# Side-chain edits at the interface of an antibody Fv and a Microbacterium helix-turn-helix protein

Target sequence: MRPGVATSEVYLSPSQVCDLVPGMTVANLKDLRASGKGPAFCKPTGDSGKVTVYKQSDVIAWVERSRKSTTEQP

Starting Fv sequences: VH: EVQLVESGGGLVQPGGSLRLSCVASGLTLSKYPMSWVRQAPGKGLEWVSAISAKGSLTYYSDSVKGRFTISRDSSMNTLYLQMDSLRVEDTAVYFCAREIQVEVEGFRLPLPDLEYWGQGTLVTVSS VL: QSVVTQPPSVSAAPGQKVTISCSGGSFNSPYYRVSWYQQLPGTAPKLLIYDNNQRPSGIPDRFSGSKSGTSATLDITGLQTGDEADYYCGTGNLLTQTGVFGGGTKLTVL

A model of the two together, with the target as the first chain:
Amino acid sequence: MRPGVATSEVYLSPSQVCDLVPGMTVANLKDLRASGKGPAFCKPTGDSGKVTVYKQSDVIAWVERSRKSTTEQP
Amino acid sequence: EVQLVESGGGLVQPGGSLRLSCVASGLTLSKYPMSWVRQAPGKGLEWVSAISAKGSLTYYSDSVKGRFTISRDSSMNTLYLQMDSLRVEDTAVYFCAREIQVEVEGFRLPLPDLEYWGQGTLVTVSS
Amino acid sequence: QSVVTQPPSVSAAPGQKVTISCSGGSFNSPYYRVSWYQQLPGTAPKLLIYDNNQRPSGIPDRFSGSKSGTSATLDITGLQTGDEADYYCGTGNLLTQTGVFGGGTKLTVL
């Protein structure tokens, strides 16, 4: 926890996502990307490139949406 | 029982350095994000720094950025705060604390809330 | 910059109820969470309430928290002389992993 207002986005590697959100694995993240069910991600070196990055706020929102979505499903 | 014990505080001159330690028992530090919080004498709480469970993410308040370094040693179950270029304004009791994690669909999400606190170690920066 | 405001002091008699407020402009966001800490003289802070209104194990239910609009409150009922302490709200934005403590409120039990 840090004081102040975030003025720029924090971008994470898959391994940093797994550090931020224990229980996540790099393999799970890859599967989630392939199925379209995970957090939004970026391929800055193109679709065939090896680099994947995640916006921290997208990762956290995705996890938090799972906590709240069970009360909104009919 | 969960216990966090800070050490390494003391009297230092401006421009000096200290390393604070926080040793845990009853929990594995590498499973949890950790924070340092300080309190100047007669003043309120100020968040100083935080580190992720594996140590790949570190955070600093603007007042200490570039002067303080947070780190952890999983083998020693210990959290560190290296404090360089100390100023009189850094005089405070320094606490280590563990952030809360909540389970969400088999994942754990850290909350900004601090569950366990050490007793604190006093750092005095004075000529 | 989010400013988080607490009254500097409150007082009440033993057995009474007291409410300590914590105000911030960003509290409307569902990603903004409030916690409450008790600091007895000469001791480390102790978590009373986390995630707006949750009590950790061992905290009696005479301590309760709430968040609504731009305000959060800590209610303490059945005041005891041992409740005389400084009380801090802590606030955090989950999305950015940022937060701040309020300035603290001194509770006097008269």

The target was a helix-turn-helix domain-containing protein from Microbacterium, possibly a single domain of it. All structures and binding outcomes described here came from computation, not experiment. Residues are numbered sequentially along each chain, without an antibody numbering scheme.

The site spanned two parts of the target. One comprised Leu12 and a helix and loop running from Gln16 to Met24, engaged by CDR-H2 and CDR-H3. The other was a helical face from Gln56 to Ser66, with the adjoining Arg67, engaged by loops from both antibody chains. A script chose the edits, and each trial was built on and compared with the best design so far, called the parent.

## The light-chain loops and the base of CDR-H3

In trial 1, the predicted binding outcome for light-chain Q97Y/T98E was a loss relative to the parent. In CDR-L3, Gln97 had grazed target Gln56 and Ile60, whereas tyrosine grazed only Gln56. Position 98 made no stable target contact as threonine or glutamate. These small differences did not explain the loss, and neither edit was kept.

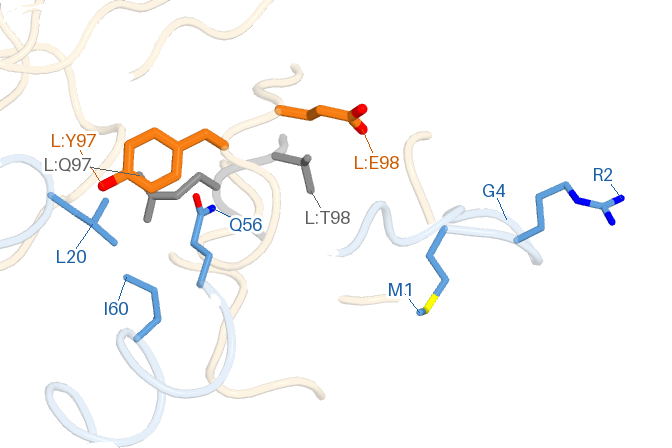
Light-chain Q97Y/T98E with target Met1, Arg2, Gly4, Leu20, Gln56 and Ile60, showing old side chains in gray, new ones in orange and target residues in blue. Dashes in these pictures mark polar contacts in a single prediction; the discussion ignores those that don't recur across predictions.

In trial 2, the binder with light-chain L95S was expected to bind less tightly than the parent. This CDR-L3 leucine had rested against target Ser57 and Ile60 while its backbone hydrogen-bonded to Gln56. Serine kept the backbone bond but lost the packing, and the pose shifted. A small polar side chain probably could not cover the nonpolar Ile60, and leucine was retained.

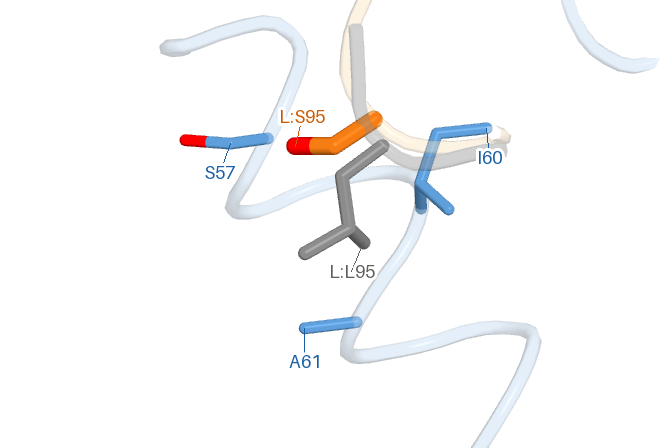
Light-chain L95S with target Ser57, Ile60 and Ala61.

Carrying heavy-chain D113E/light-chain P30K, the binder in trial 3 was improved in predicted binding. Position 113 in CDR-H3 had no persistent target contact before or after, while the new CDR-L1 lysine brushed target Glu64 and Arg65. As the pose shifted, heavy-chain Leu109 and Pro110 gained packing against target Leu20 and Pro22, respectively, and light-chain Tyr31 reached target Ile60. Heavy-chain Leu57 left target Leu12, heavy-chain Val104 left target Arg67, and heavy-chain Arg108 lost its backbone bond to target Pro22. Lysine may have complemented the acidic Glu64, but neither edit was tested alone. Both were carried forward.

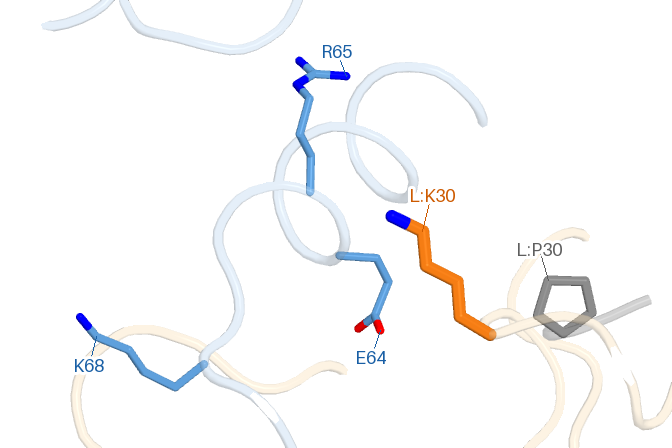
Light-chain P30K with target Glu64, Arg65 and Lys68.

In trial 4, the prediction for heavy-chain E99Q was, in a word, better. The edit removed a negative charge at the base of CDR-H3, where neither residue steadily contacted the target. The pose moved, bringing heavy-chain Leu57, Tyr59 and Val104 against target Leu12, Gln56 and Val63, respectively, while the packing gained in trial 3 was lost. The benefit was presumably indirect, perhaps arising from how the loop was seated. This design became the parent.

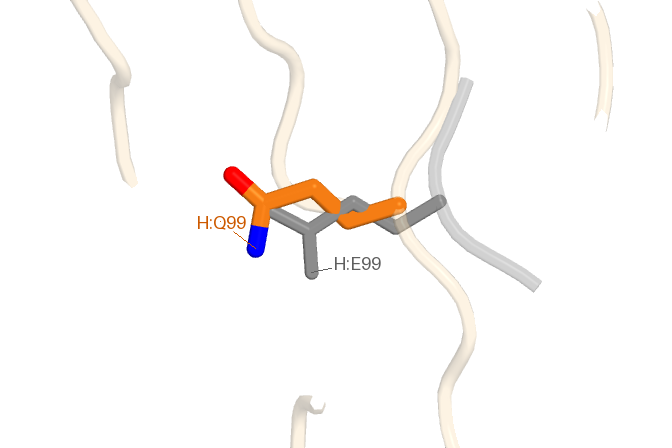
Heavy-chain E99Q, with the old binder superimposed on the new pose and no target residue near enough to draw.

## The heavy-chain loops

In trial 5, heavy-chain L57M/V104I was evaluated, and its modelled effect on binding was unfavorable. In CDR-H2, Leu57 had lain against target Leu12, Gln16 and Leu20, and methionine exchanged the Leu12 contact for Asp19. In CDR-H3, isoleucine preserved the valine's contacts with target Val63 and Arg67. In the shifted pose, light-chain Gln97 reached target Ile60, but heavy-chain Gly55 lost its backbone bond to target Asp19 and heavy-chain Tyr59 its packing against target Gln56. The changes suggested a disturbed CDR-H2, although the edits were not separated. Both were discarded.

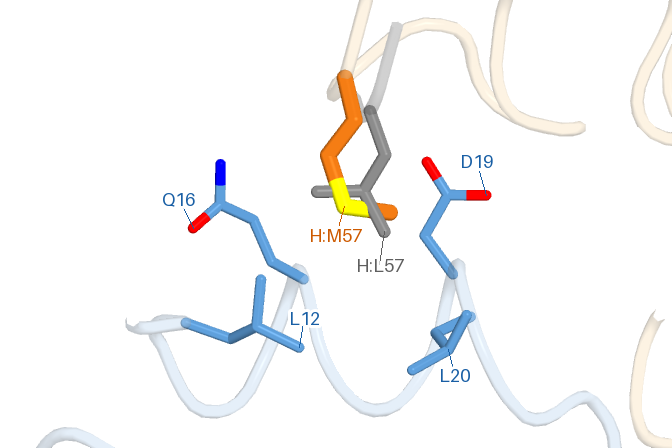
Heavy-chain L57M with target Leu12, Gln16, Asp19 and Leu20.

In trial 6, the computed outcome for heavy-chain S52K/K54T was a loss against the parent. Ser52 had joined the CDR-H2 backbone in surrounding target Asp19 with hydrogen bonds. Lysine at position 52 merely leaned on Asp19, forming no salt bridge despite its opposite charge. Thr54 added a hydrogen bond to Asp19, and the loop's backbone bond from Gly55 gave way to one from Leu57. A short hydroxyl side chain at position 52 may have suited the carboxylate better than a long cation, though either edit could have been responsible. The parent was retained.

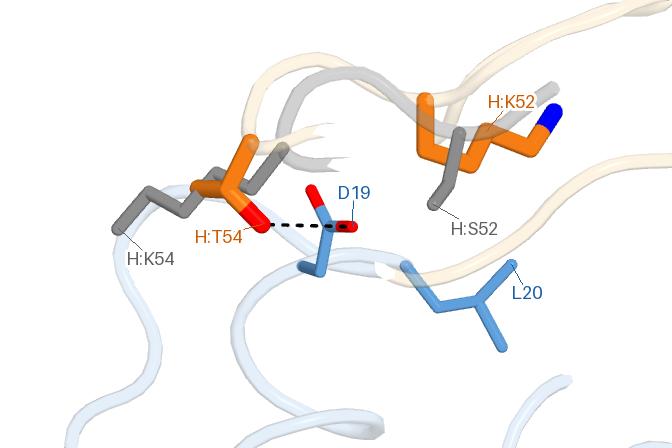
Heavy-chain S52K/K54T with target Asp19 and Leu20.

In trial 7, the binder with heavy-chain L57F was predicted to bind far less tightly than the parent. No reliable pose was obtained, so the leucine's contacts with target Leu12, Gln16 and Leu20 could not be compared with new ones. The rigid aromatic ring may have been too bulky for this patch. The edit was dropped.

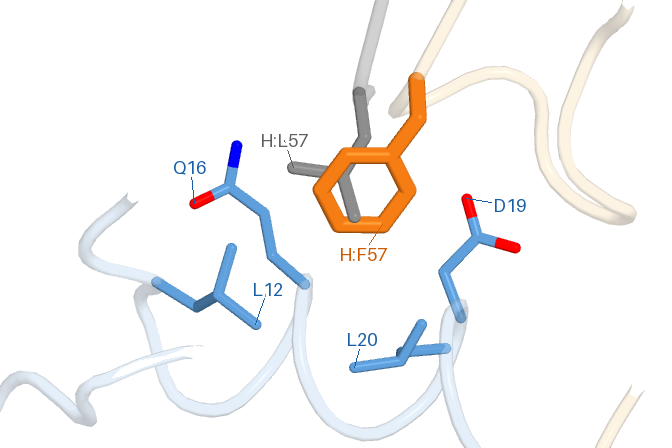
Heavy-chain L57F with target Leu12, Gln16, Asp19 and Leu20.

## The helical face and the Leu20 patch

Carrying heavy-chain E105L/light-chain L95A, the binder in trial 8 was greatly impaired in predicted binding. In CDR-H3, leucine lay against target Ser66 as glutamate had. Light-chain Ala95 kept the backbone bond to target Gln56 and the contact with Ser57 but fell short of Ile60. The pose shifted, and heavy-chain Leu109 lost its packing against target Glu64. As in trial 2, shortening position 95 cost the Ile60 contact, although the larger penalty could not be assigned to either edit. Neither was kept.

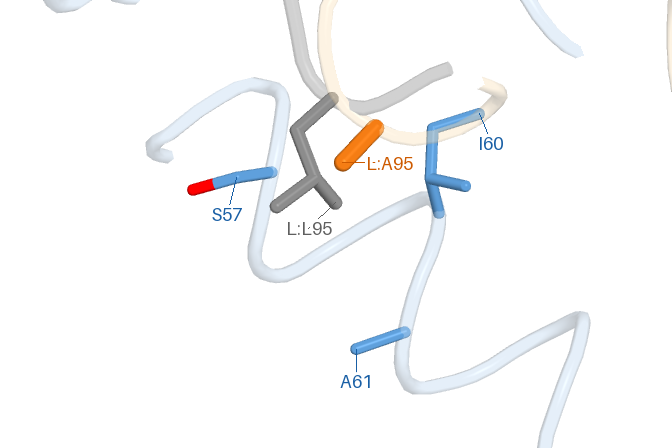
Light-chain L95A with target Ser57, Ile60 and Ala61.

In trial 9, the computed verdict on light-chain Y31K was simply worse. The CDR-L1 tyrosine had covered target Ala61 and Glu64, whereas lysine found no lasting contact, even with that glutamate available. In the altered pose, light-chain Leu94 replaced heavy-chain Leu109 against target Ile60, and heavy-chain Pro110 and light-chain Gln97 lost their packing against target Leu20. A broad ring apparently suited this helix surface better than a flexible charged chain, and tyrosine stayed.

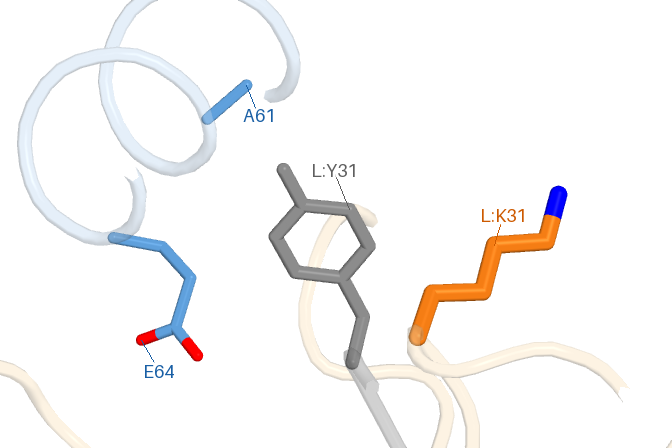
Light-chain Y31K with target Ala61 and Glu64.

In trial 10, the predicted outcome for heavy-chain L57S was a large loss relative to the parent. The pose shifted, and packing against target Leu12, Gln16 and Leu20 was reduced to glancing contact with Leu12, Gln16 and Asp19. Together with the methionine and phenylalanine variants, this suggested that the patch required leucine's size and branched shape as well as its nonpolar character. The parent was unchanged.

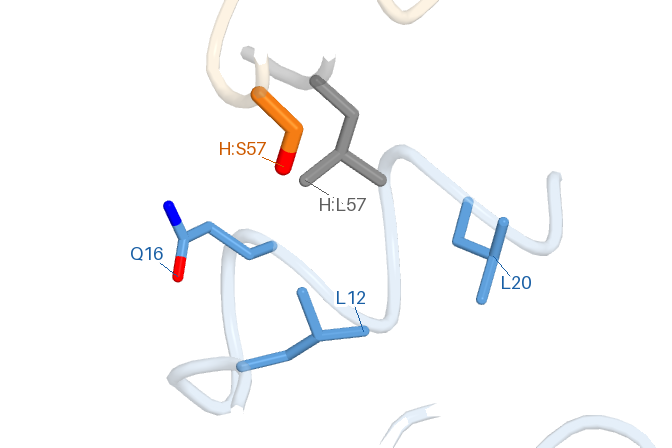
Heavy-chain L57S with target Leu12, Gln16 and Leu20.

In trial 11, the binder with heavy-chain Y59N/light-chain Q97T was expected to bind much more weakly than the parent. The CDR-H2 tyrosine had both hydrogen-bonded to and rested against target Gln56, while asparagine made no stable contact. Light-chain Gln97, which in this parent lay against target Leu20, became a threonine that only skimmed Gln56. The pose moved, and heavy-chain Leu109 left target Ile60. Both replacements probably lacked reach, but their contributions were unresolved. The pair was rejected.

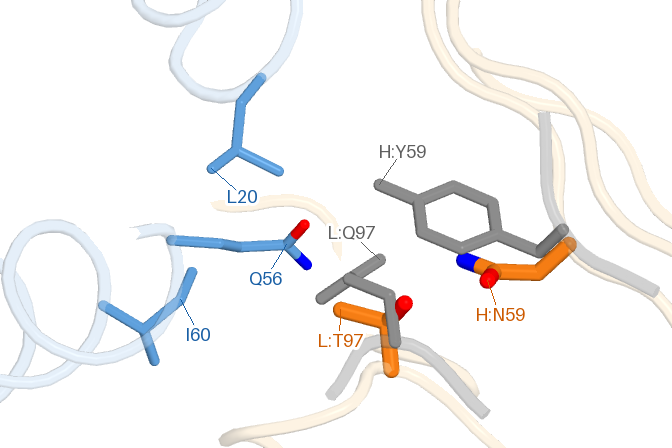
Heavy-chain Y59N/light-chain Q97T with target Leu20, Gln56 and Ile60.

Carrying light-chain L94F, the binder in trial 12 was severely impaired in modelled binding. Phenylalanine met target Glu64 as the CDR-L3 leucine had. However, light-chain Tyr31 lost its packing against target Ala61 and Glu64, and light-chain Gln97 moved from target Leu20 to Ile60. The larger ring may have crowded out Tyr31, whose replacement had been costly in trial 9. Leucine was kept.

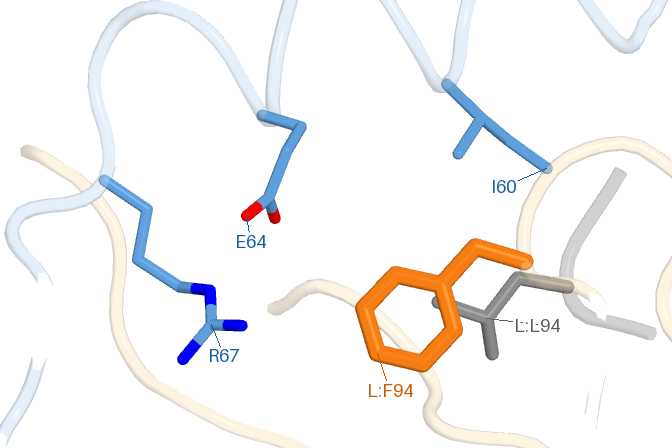
Light-chain L94F with target Ile60, Glu64 and Arg67.

## The loop around Asp19 and CDR-L3

In trial 13, the prediction for heavy-chain S52V was, in short, worse. Valine touched target Leu20 but had no hydroxyl to bond with Asp19, and the backbone bonds from heavy-chain Ala53, Lys54 and Gly55 to Asp19 also disappeared. New packing between light-chain Gln97 and target Ile60 did not compensate. Consistent with trial 6, serine appeared to organize the loop around the carboxylate, and it was retained.

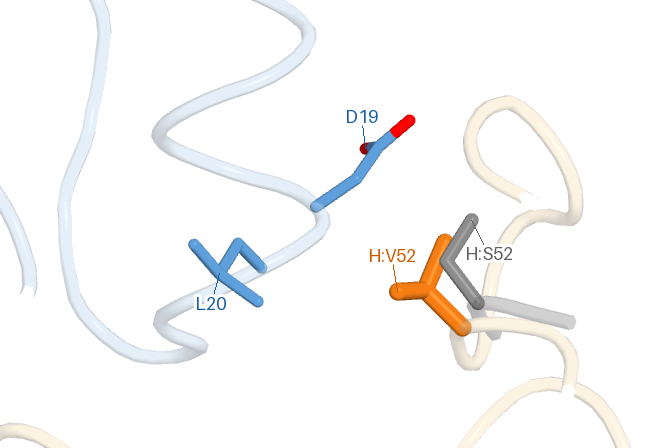
Heavy-chain S52V with target Asp19 and Leu20.

In trial 14, heavy-chain A53P/light-chain G99M was assessed, and its predicted effect on binding was favorable. Proline, which lacks a backbone amide hydrogen, replaced alanine's hydrogen bond to target Asp19 with packing. Light-chain position 99 had no stable target contact in either form, and light-chain Leu94 lost its packing against target Glu64. The contacts did not explain the gain. Either introducing proline or replacing glycine could have stiffened a loop, but neither was tested alone. Both edits entered the parent.

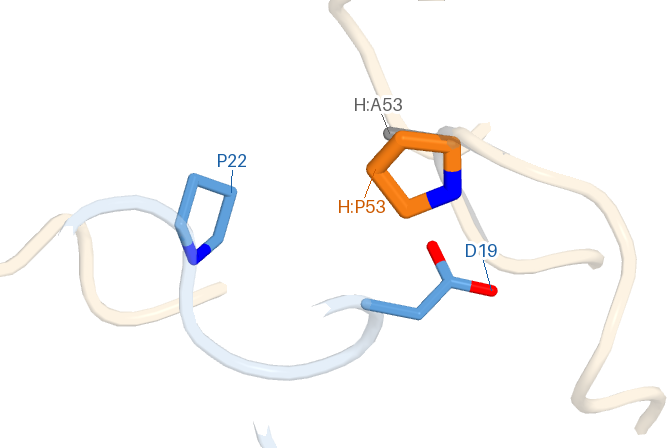
Heavy-chain A53P with target Asp19 and Pro22.

In trial 15, the computed outcome for light-chain T96G was a large loss against the parent. Threonine had only grazed target Gln56, and glycine made no persistent contact. In the shifted pose, light-chain Asp51 formed a salt bridge with target Arg67, and light-chain Leu94 returned to target Glu64. Heavy-chain Ser56 lost its backbone bond to target Gln16, while heavy-chain Val104 and Glu105 lost packing against target Val63 and Ser66, respectively. Glycine may have loosened CDR-L3 and so reseated the Fv. The edit was not kept.

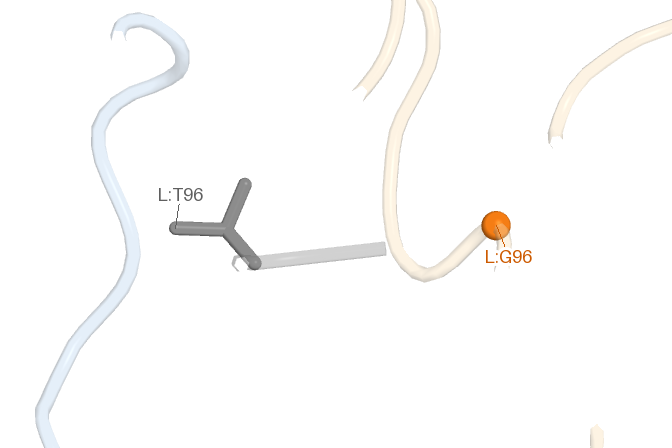
Light-chain T96G, with the old binder superimposed on the new pose and no target residue near enough to draw.

## The whole interface

The best design came from trial 14 and carried heavy-chain A53P/E99Q/D113E and light-chain P30K/G99M. It was predicted to bind far better than the starting Fv, with a confidently modelled interface.

Final Fv sequences: VH: EVQLVESGGGLVQPGGSLRLSCVASGLTLSKYPMSWVRQAPGKGLEWVSAISPKGSLTYYSDSVKGRFTISRDSSMNTLYLQMDSLRVEDTAVYFCARQIQVEVEGFRLPLPELEYWGQGTLVTVSS VL: QSVVTQPPSVSAAPGQKVTISCSGGSFNSKYYRVSWYQQLPGTAPKLLIYDNNQRPSGIPDRFSGSKSGTSATLDITGLQTGDEADYYCGTGNLLTQTMVFGGGTKLTVL

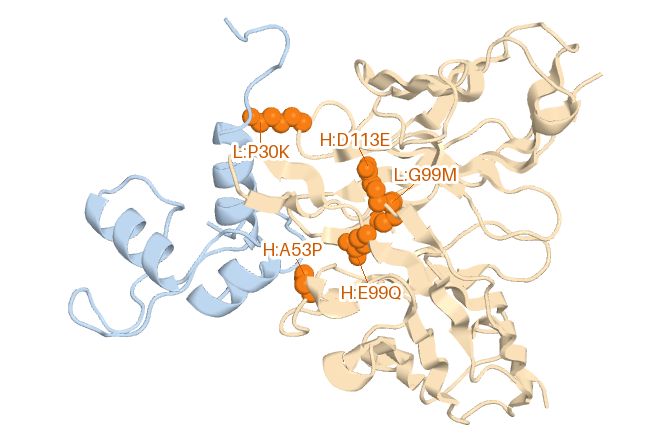
The final complex, with the target in pale blue, the binder in pale orange and side chains that differ from the start as orange spheres.

The predictions favored a CDR-H2 that enclosed target Asp19 with backbone hydrogen bonds and a small hydroxyl side chain at heavy-chain position 52. They also favored heavy-chain Leu57 against target Leu12, Gln16 and Leu20. Along the helical face, they preferred aromatic light-chain Tyr31 over target Ala61 and Glu64, nonpolar light-chain Leu95 reaching target Ile60 and, on the evidence of a paired edit, heavy-chain Tyr59 at target Gln56. Heavy-chain Phe107, Leu109 and Pro110 supplied further nonpolar packing but were never edited.

The predicted gains came with edits mostly outside the direct contacts, which left these side chains in place. The predictions argued against shrinking heavy-chain Leu57 or light-chain Leu95, putting phenylalanine at heavy-chain position 57 or light-chain position 94, removing the hydroxyl of heavy-chain Ser52, placing glycine at light-chain position 96, and trading a well-fitted side chain for lysine merely because a target carboxylate lay nearby.